Shaping a nanobody to fit translation initiation factor IF-1

The surface covered by this nanobody consists of short strands, a loop rich in glycine and proline, and the end of a helix. Its side chains are mostly small and nonpolar, with a few charges at one edge. It belongs to translation initiation factor IF-1 from Limisphaerales bacterium.

Target sequence: MLPADTCRVGAVIVKTLAPGVWQVALPNGHRLVARVRRRELDRAAAAGLGPGSPVEVWVTPGDMSQGLVIFETQNQLKA

Starting nanobody: EVQLVESGGGLVQAGGSLRLSCAASGRTSSIWTMGWFRQAPGKERTFVARIVVGLDQAYYADSVKGRFTISRDNAKNTVYLQMNSLKPEDTAIYYCAAGTRSSGARGYDYWGQGTQVTVSS

Computed backbone of the complex, before any changes:
Amino acid sequence: MLPADTCRVGAVIVKTLAPGVWQVALPNGHRLVARVRRRELDRAAAAGLGPGSPVEVWVTPGDMSQGLVIFETQNQLKA
Amino acid sequence: EVQLVESGGGLVQAGGSLRLSCAASGRTSSIWTMGWFRQAPGKERTFVARIVVGLDQAYYADSVKGRFTISRDNAKNTVYLQMNSLKPEDTAIYYCAAGTRSSGARGYDYWGQGTQVTVSS
């Protein structure tokens, strides 16, 4: 279960499920399916997202089994 | 706090080899993944390779598979990128990055200043 007061959590990709879709593990051991928006598929590929990648995930309040990978102001590719 | 320092960049002829090093200092016990990214002039920074501490698993961008090898020296908290069969397209600034297990850490939290690699034809 993710904390209700945080929509954003750090996670690590455990395995690739499909292009742009991964199983991730949260710090408390909970696993969920995380994905990127279609418009961000190229950024995900450029970042090499896959097993072992540290990511930030936004978890939607209505579905604690799924999350969205965040690239906006915390894009680790910016210097 | 983690500090990353890259070294080993330089000028090399196409077909040649270089070995990059990334030395980590500070709270290195919290590092659980280290990787290399590169940025060519006028382009976005892209993934090259990463290694996950403890699993000894390495992952590579398709463009470098078979030519580049990432490795880690546990005793020195240092990650290496062996670059063989270099091509002019490999010309870029190479950055080391680290992800930690620290509370609140998200993504690759630490980056080096970069080291230039130039491959001439």

All structures and binding effects described here are computed rather than measured. Residues are numbered sequentially along each chain, without an antibody numbering scheme. Each round mutates the reference, the best design so far, and is judged against it.

Round 1 introduces A105F, which is inferior by the score. In the binder's CDR3, Ala105 only grazes target Gly10, whereas phenylalanine lies against Ala11, Val12 and Pro27. The pose shifts, however: binder Thr33 leaves target Pro54, and binder Arg50 loses its hydrogen bond to target Ser53. These losses may outweigh the new packing.

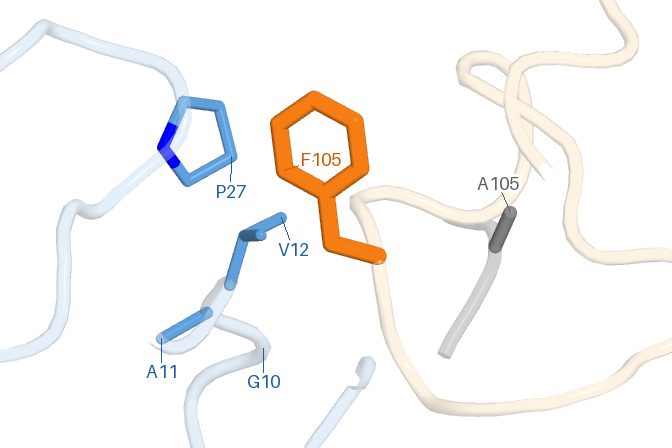
A105F beside target Gly10, Ala11, Val12 and Pro27, with the old side chain gray, the new one orange and target residues blue. Here and below, any dashes link polar atoms that lie close in one sampled model; the text goes by what most predictions agree on, which may be fewer bonds.

In round 2, Y59F/G107F is predicted to destabilize the complex severely. Beforehand, Tyr59 of CDR2 rests on target Pro51, and Gly107 of CDR3 skims target Pro54, Val55 and Glu56. The variant has no reliable pose, so the lost hydroxyl and the added ring cannot be judged separately.

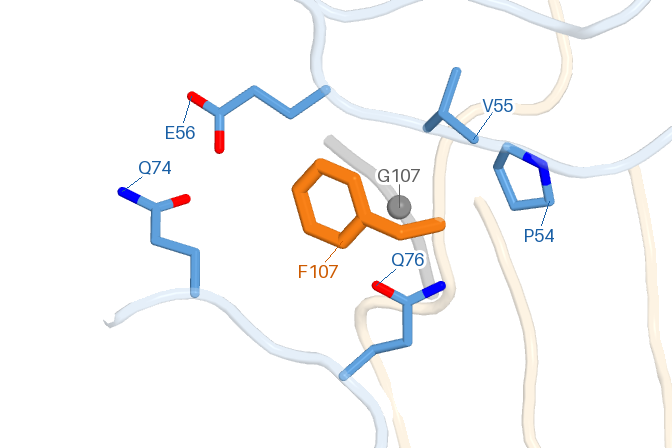
G107F overlaid on the earlier pose, near target Pro54, Val55 and Glu56.

Round 3, A105S/R106L, is expected to reduce affinity sharply. Arg106 of CDR3 forms a salt bridge with target Glu56 and a hydrogen bond to the Arg8 backbone. Leucine can make neither, while serine adds polarity beside target Gly10. No dependable pose emerges, and either mutation could be responsible.

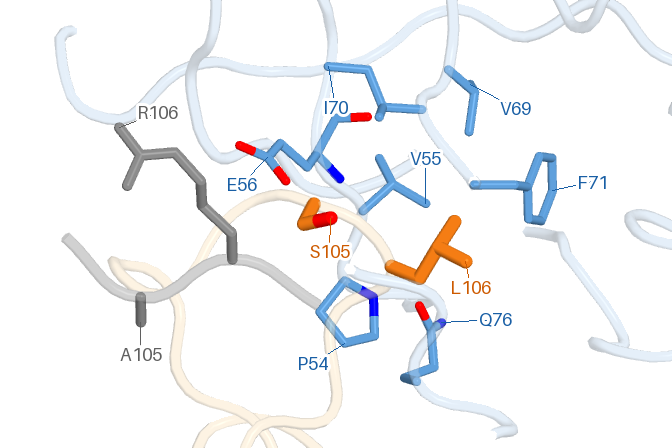
A105S/R106L overlaid on the earlier pose, near target Pro54, Val55 and Glu56.

T33L, in round 4, is far inferior by the score. Thr33 of CDR1 sits against target Pro54. Leucine is larger and has no hydroxyl, and the absence of a credible pose suggests that it fits this close approach poorly.

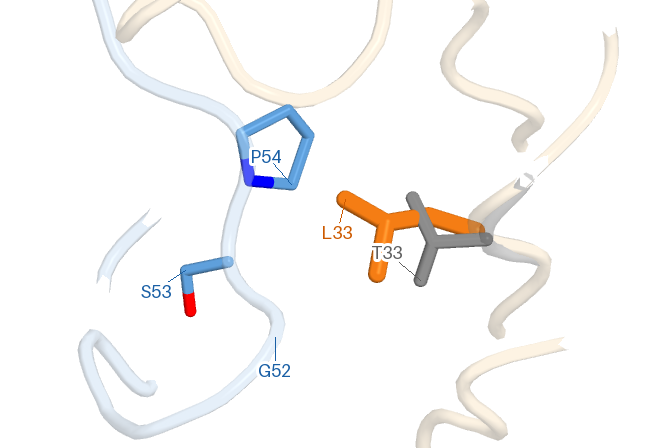
T33L overlaid on the earlier pose, by target Gly52, Ser53 and Pro54.

Round 5 combines G99L/A105F and is predicted to stabilize the complex. In CDR3, Leu99 presses against target Pro54, which glycine hardly reached. Phe105 covers target Gly10, Ala11, Val12, Leu26 and Pro27, and its backbone hydrogen-bonds to that of Ala11. As the pose shifts, binder Thr33 trades Pro54 for a hydrogen bond to the target Gly52 backbone.

Only Leu99 distinguishes this variant from round 1, so it makes the difference when Phe105 is present, perhaps by covering the proline that Thr33 vacates. Both mutations enter the reference.

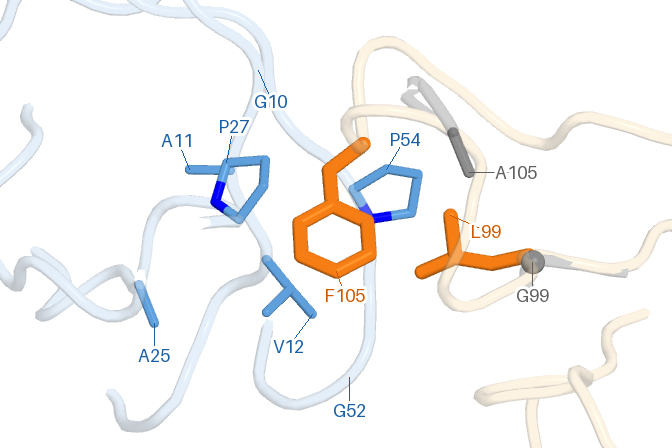
G99L/A105F with target Ala11, Val12, Pro27 and Pro54, the old binder overlaid on the new pose.

With Y108I in round 6, a large drop in affinity is expected. Tyr108 of CDR3 also lies on target Pro54, and isoleucine leaves the pose unresolved. Flat aromatic rings pack well against proline, a fit that a branched aliphatic chain probably cannot reproduce.

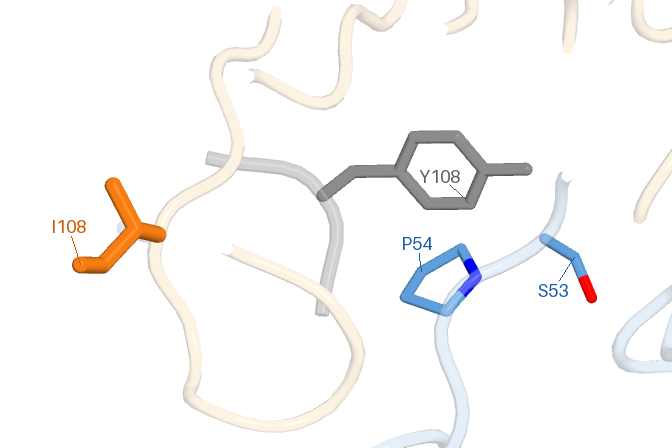
Y108I overlaid on the earlier pose, beside target Ser53 and Pro54.

Round 7 tests R50K, which is predicted to be strongly destabilizing. Arg50 of CDR2 hydrogen-bonds to the backbone of target Gly48, Gly50 and Pro51. Lysine keeps the charge but gives no trustworthy pose, suggesting that this loop needs the broad array of donors on arginine's guanidinium group.

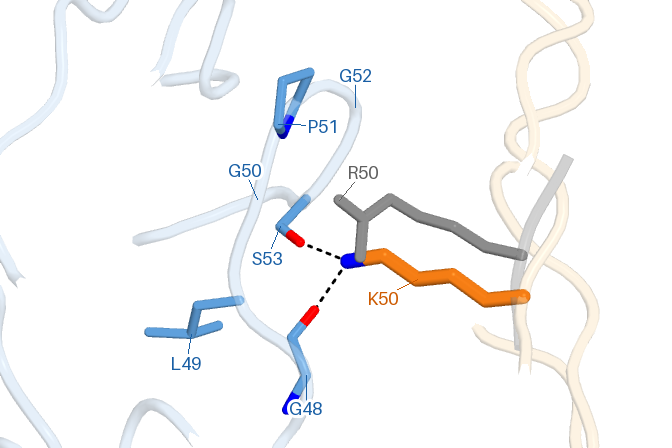
R50K at the target loop from Gly48 to Ser53.

The score finds L99I, in round 8, greatly inferior. Leu99 contacts target Pro54, but its isomer yields no convincing pose. Isoleucine branches nearer the backbone, so shape appears to matter here as well as hydrophobicity.

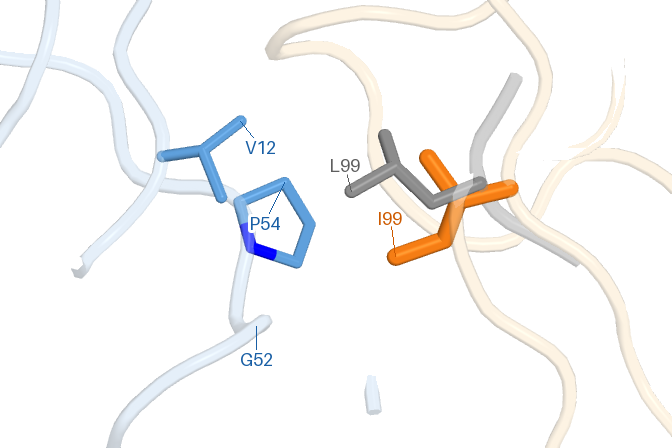
L99I near target Val12, Gly52 and Pro54.

Round 9 brings Y59I, which is expected to reduce affinity. Tyrosine lies firmly against target Pro51, while isoleucine only brushes it, again suggesting a preference for a ring over proline. Binder Arg106 also ends up near the like charge of target Arg8.

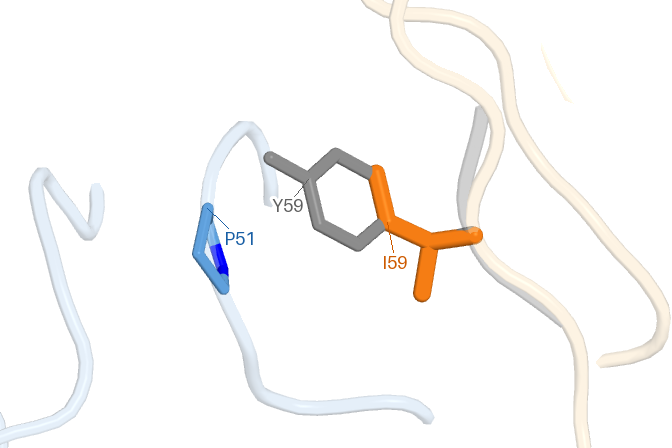
Y59I next to target Pro51.

In round 10, R50S is far inferior by the score, and no reliable pose is found. Serine can donate a hydrogen bond, but it is presumably too short to span the three target backbone sites that arginine reaches.

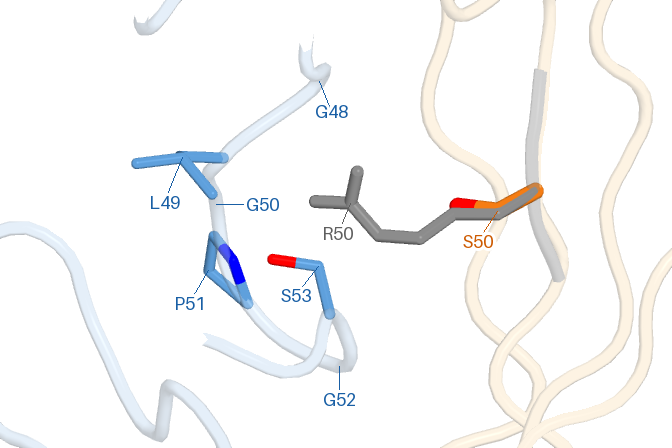
R50S overlaid on the earlier pose, facing target Gly48 through Ser53.

R50M/R106W, in round 11, is predicted to destabilize the complex. The binder adopts a different pose, with Met50 against target Val12, Val14 and Gly52, and Trp106 against Val55 and Glu56. Nonpolar packing apparently fails to repay the lost hydrogen bonds and salt bridge, though each mutation's share is unknown.

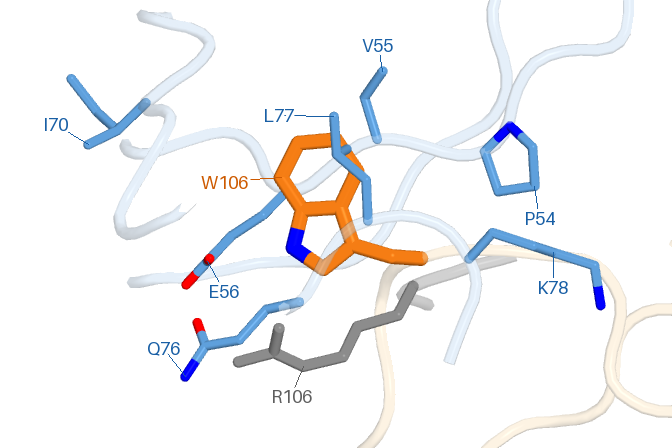
R106W near target Val55 and Glu56, the old binder overlaid on the new pose.

Round 12 makes R106K and leaves the expected affinity essentially unchanged. Lysine still touches target Glu56, but without the salt bridge or the hydrogen bond to Arg8. Those bonds therefore seem dispensable, at least when a long, positive side chain remains. The reference keeps arginine.

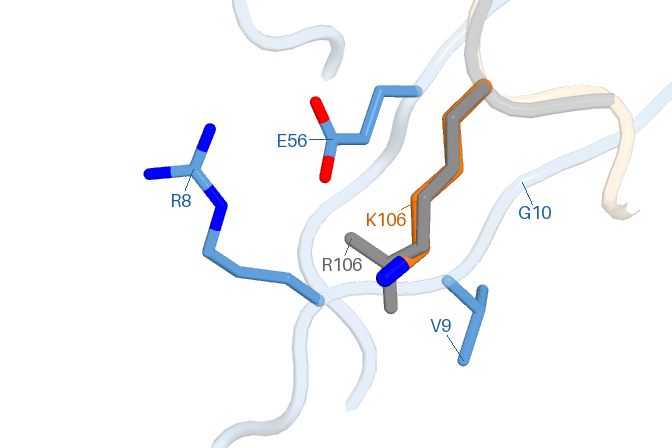
R106K among target Arg8, Val9, Gly10 and Glu56.

For R50P/F105D in round 13, the prediction is severe destabilization. Proline cannot donate the hydrogen bonds of Arg50, and aspartate puts a charge where Phe105 covered the nonpolar patch around target Val12. Either could explain the lack of a settled pose.

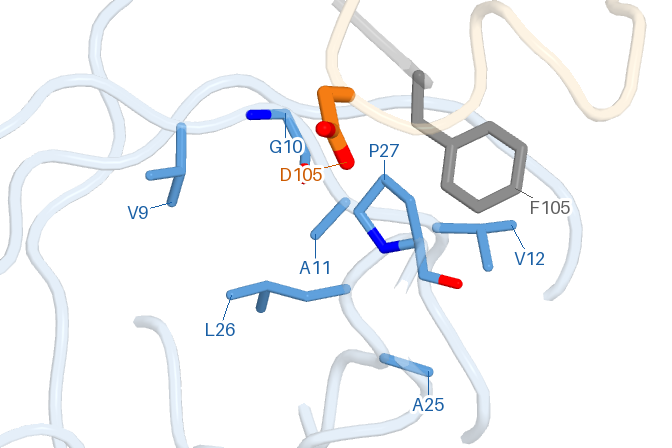
F105D overlaid on the earlier pose, near target Ala11, Val12 and Pro27.

Round 14 pairs R50A/G107W and is much inferior by the score. Alanine removes the side-chain bonds to the target loop, while tryptophan adds bulk where glycine grazed target Pro54. With no credible pose, this variant alone cannot separate the two effects.

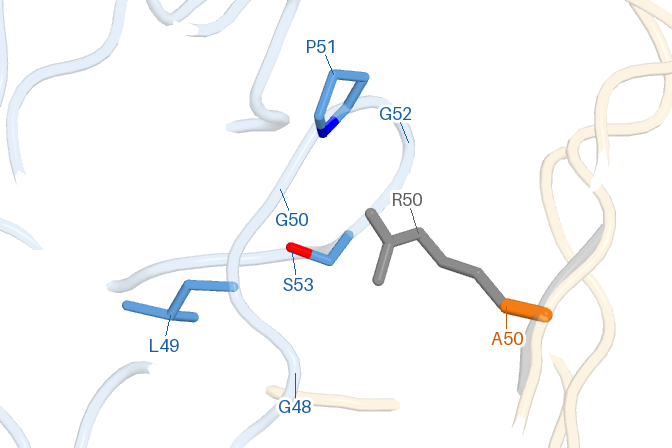
R50A overlaid on the earlier pose, opposite target Gly48 through Ser53.

Y59R, in round 15, is expected to reduce affinity greatly, and its pose is uncertain. A flexible, charged chain is probably a poor substitute for the ring resting on target Pro51.

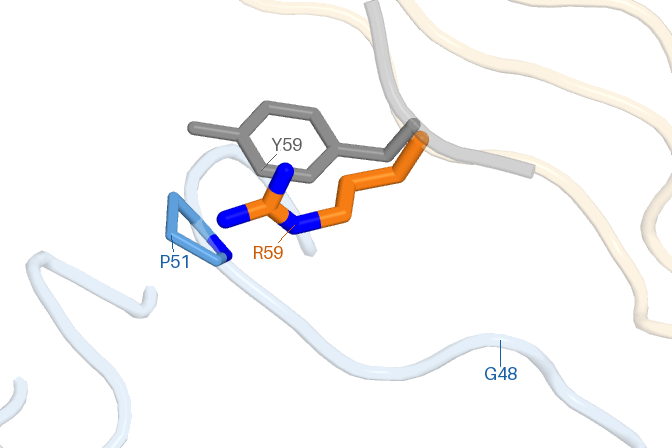
Y59R near target Gly48 and Pro51.

Round 16 applies G107W alone, which is expected to enhance affinity. Where glycine scarcely met target Pro54, the indole contacts Ala47, Leu49, Pro54 and Gln74, apparently filling unused space. Binder Phe105 gains a backbone hydrogen bond with target Val55, although it leaves Leu26, and binder Trp32 slips off target Val12. Trp107 joins the reference, and the loss in round 14 now points to R50A.

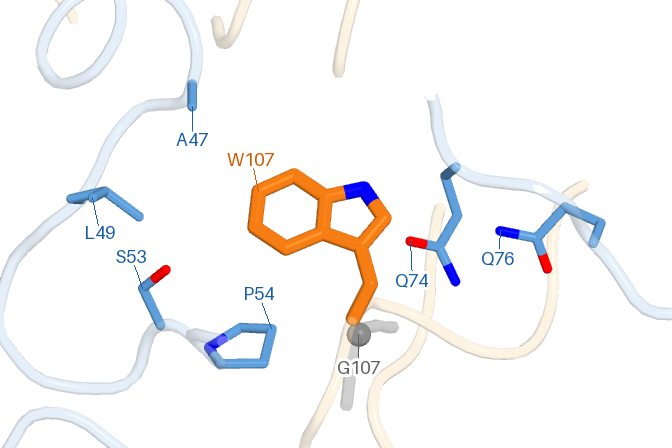
G107W among target Ala47, Leu49, Pro54 and Gln74.

In round 17, D109P is inferior by the score. Neither residue at this CDR3 position holds a steady target contact, yet binder Phe105 loses its backbone hydrogen bonds with target Ala11 and Val55. Proline's restricted backbone may bend the loop out of register.

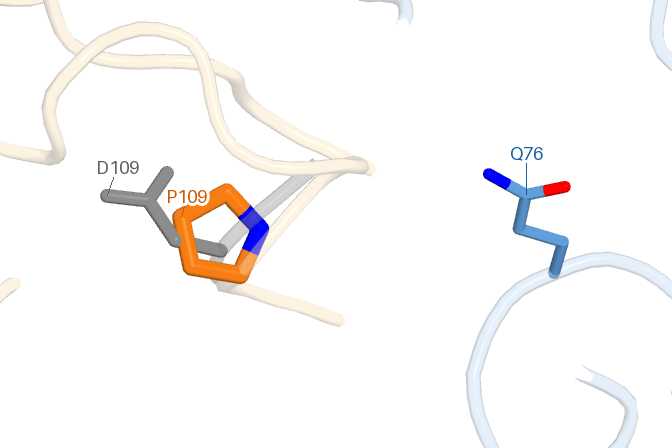
D109P with target Gln76.

Round 18 introduces T33P and is predicted to destabilize the complex markedly. Threonine's hydrogen bond to target Gly52 disappears, and proline merely grazes Val12. In the shifted pose, binder Trp32 gains target Ala11, Val12 and Ala25, but framework Phe47 loses its backbone bond to target Ala46 and its packing on Ala47 and Gly48. As with leucine, the missing hydroxyl may be part of the cost.

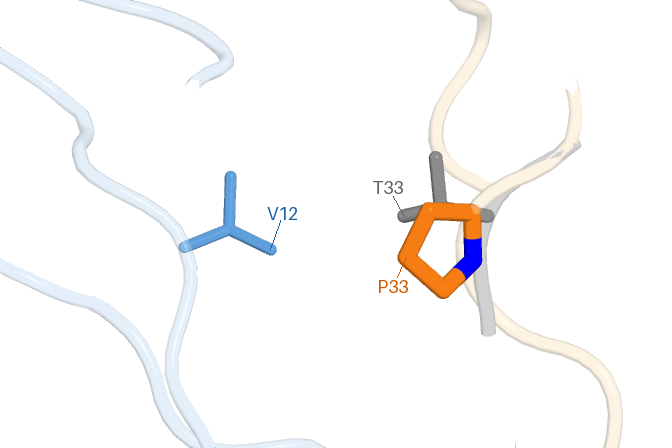
T33P near target Val12, the old binder overlaid on the new pose.

The best design overall is that of round 16, carrying G99L/A105F/G107W. It is far superior to the start by the score, and its modelled interface is moderately confident.

Final nanobody: EVQLVESGGGLVQAGGSLRLSCAASGRTSSIWTMGWFRQAPGKERTFVARIVVGLDQAYYADSVKGRFTISRDNAKNTVYLQMNSLKPEDTAIYYCAALTRSSGFRWYDYWGQGTQVTVSS

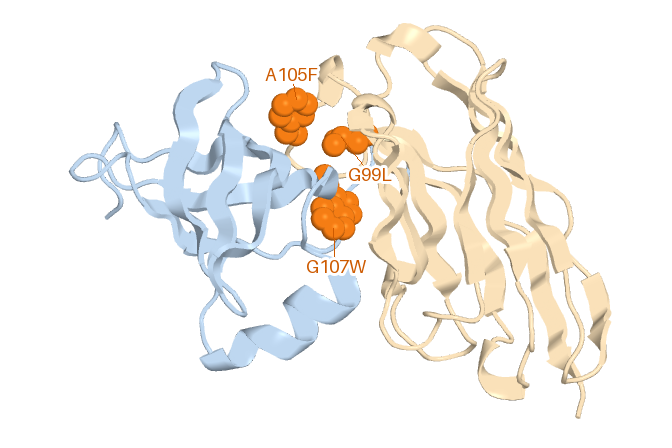
The final complex, with the target pale blue, the binder pale orange and the side chains that differ from the start as orange spheres.

The predictions favor a binder that bonds to this target's exposed backbone and covers its small nonpolar residues. Binder position 50 calls for arginine to engage the Gly48 to Pro51 loop, and position 33 for threonine, small and able to bond to Gly52. Framework Phe47 holds the helix end, and Tyr59 lays a ring on target Pro51. Binder Leu99, Trp107 and Tyr108 surround target Pro54, while Phe105, favored in company with Leu99, covers the patch around target Val12. Position 106, facing target Glu56, accepts arginine or lysine.

The same predictions argue against replacing Arg50, even with lysine, against isoleucine at 59, 99 or 108, and against arginine at 59 or leucine at 33. Proline is also disfavored at 33 and 109, where it appears to disturb backbone hydrogen bonds elsewhere in the interface.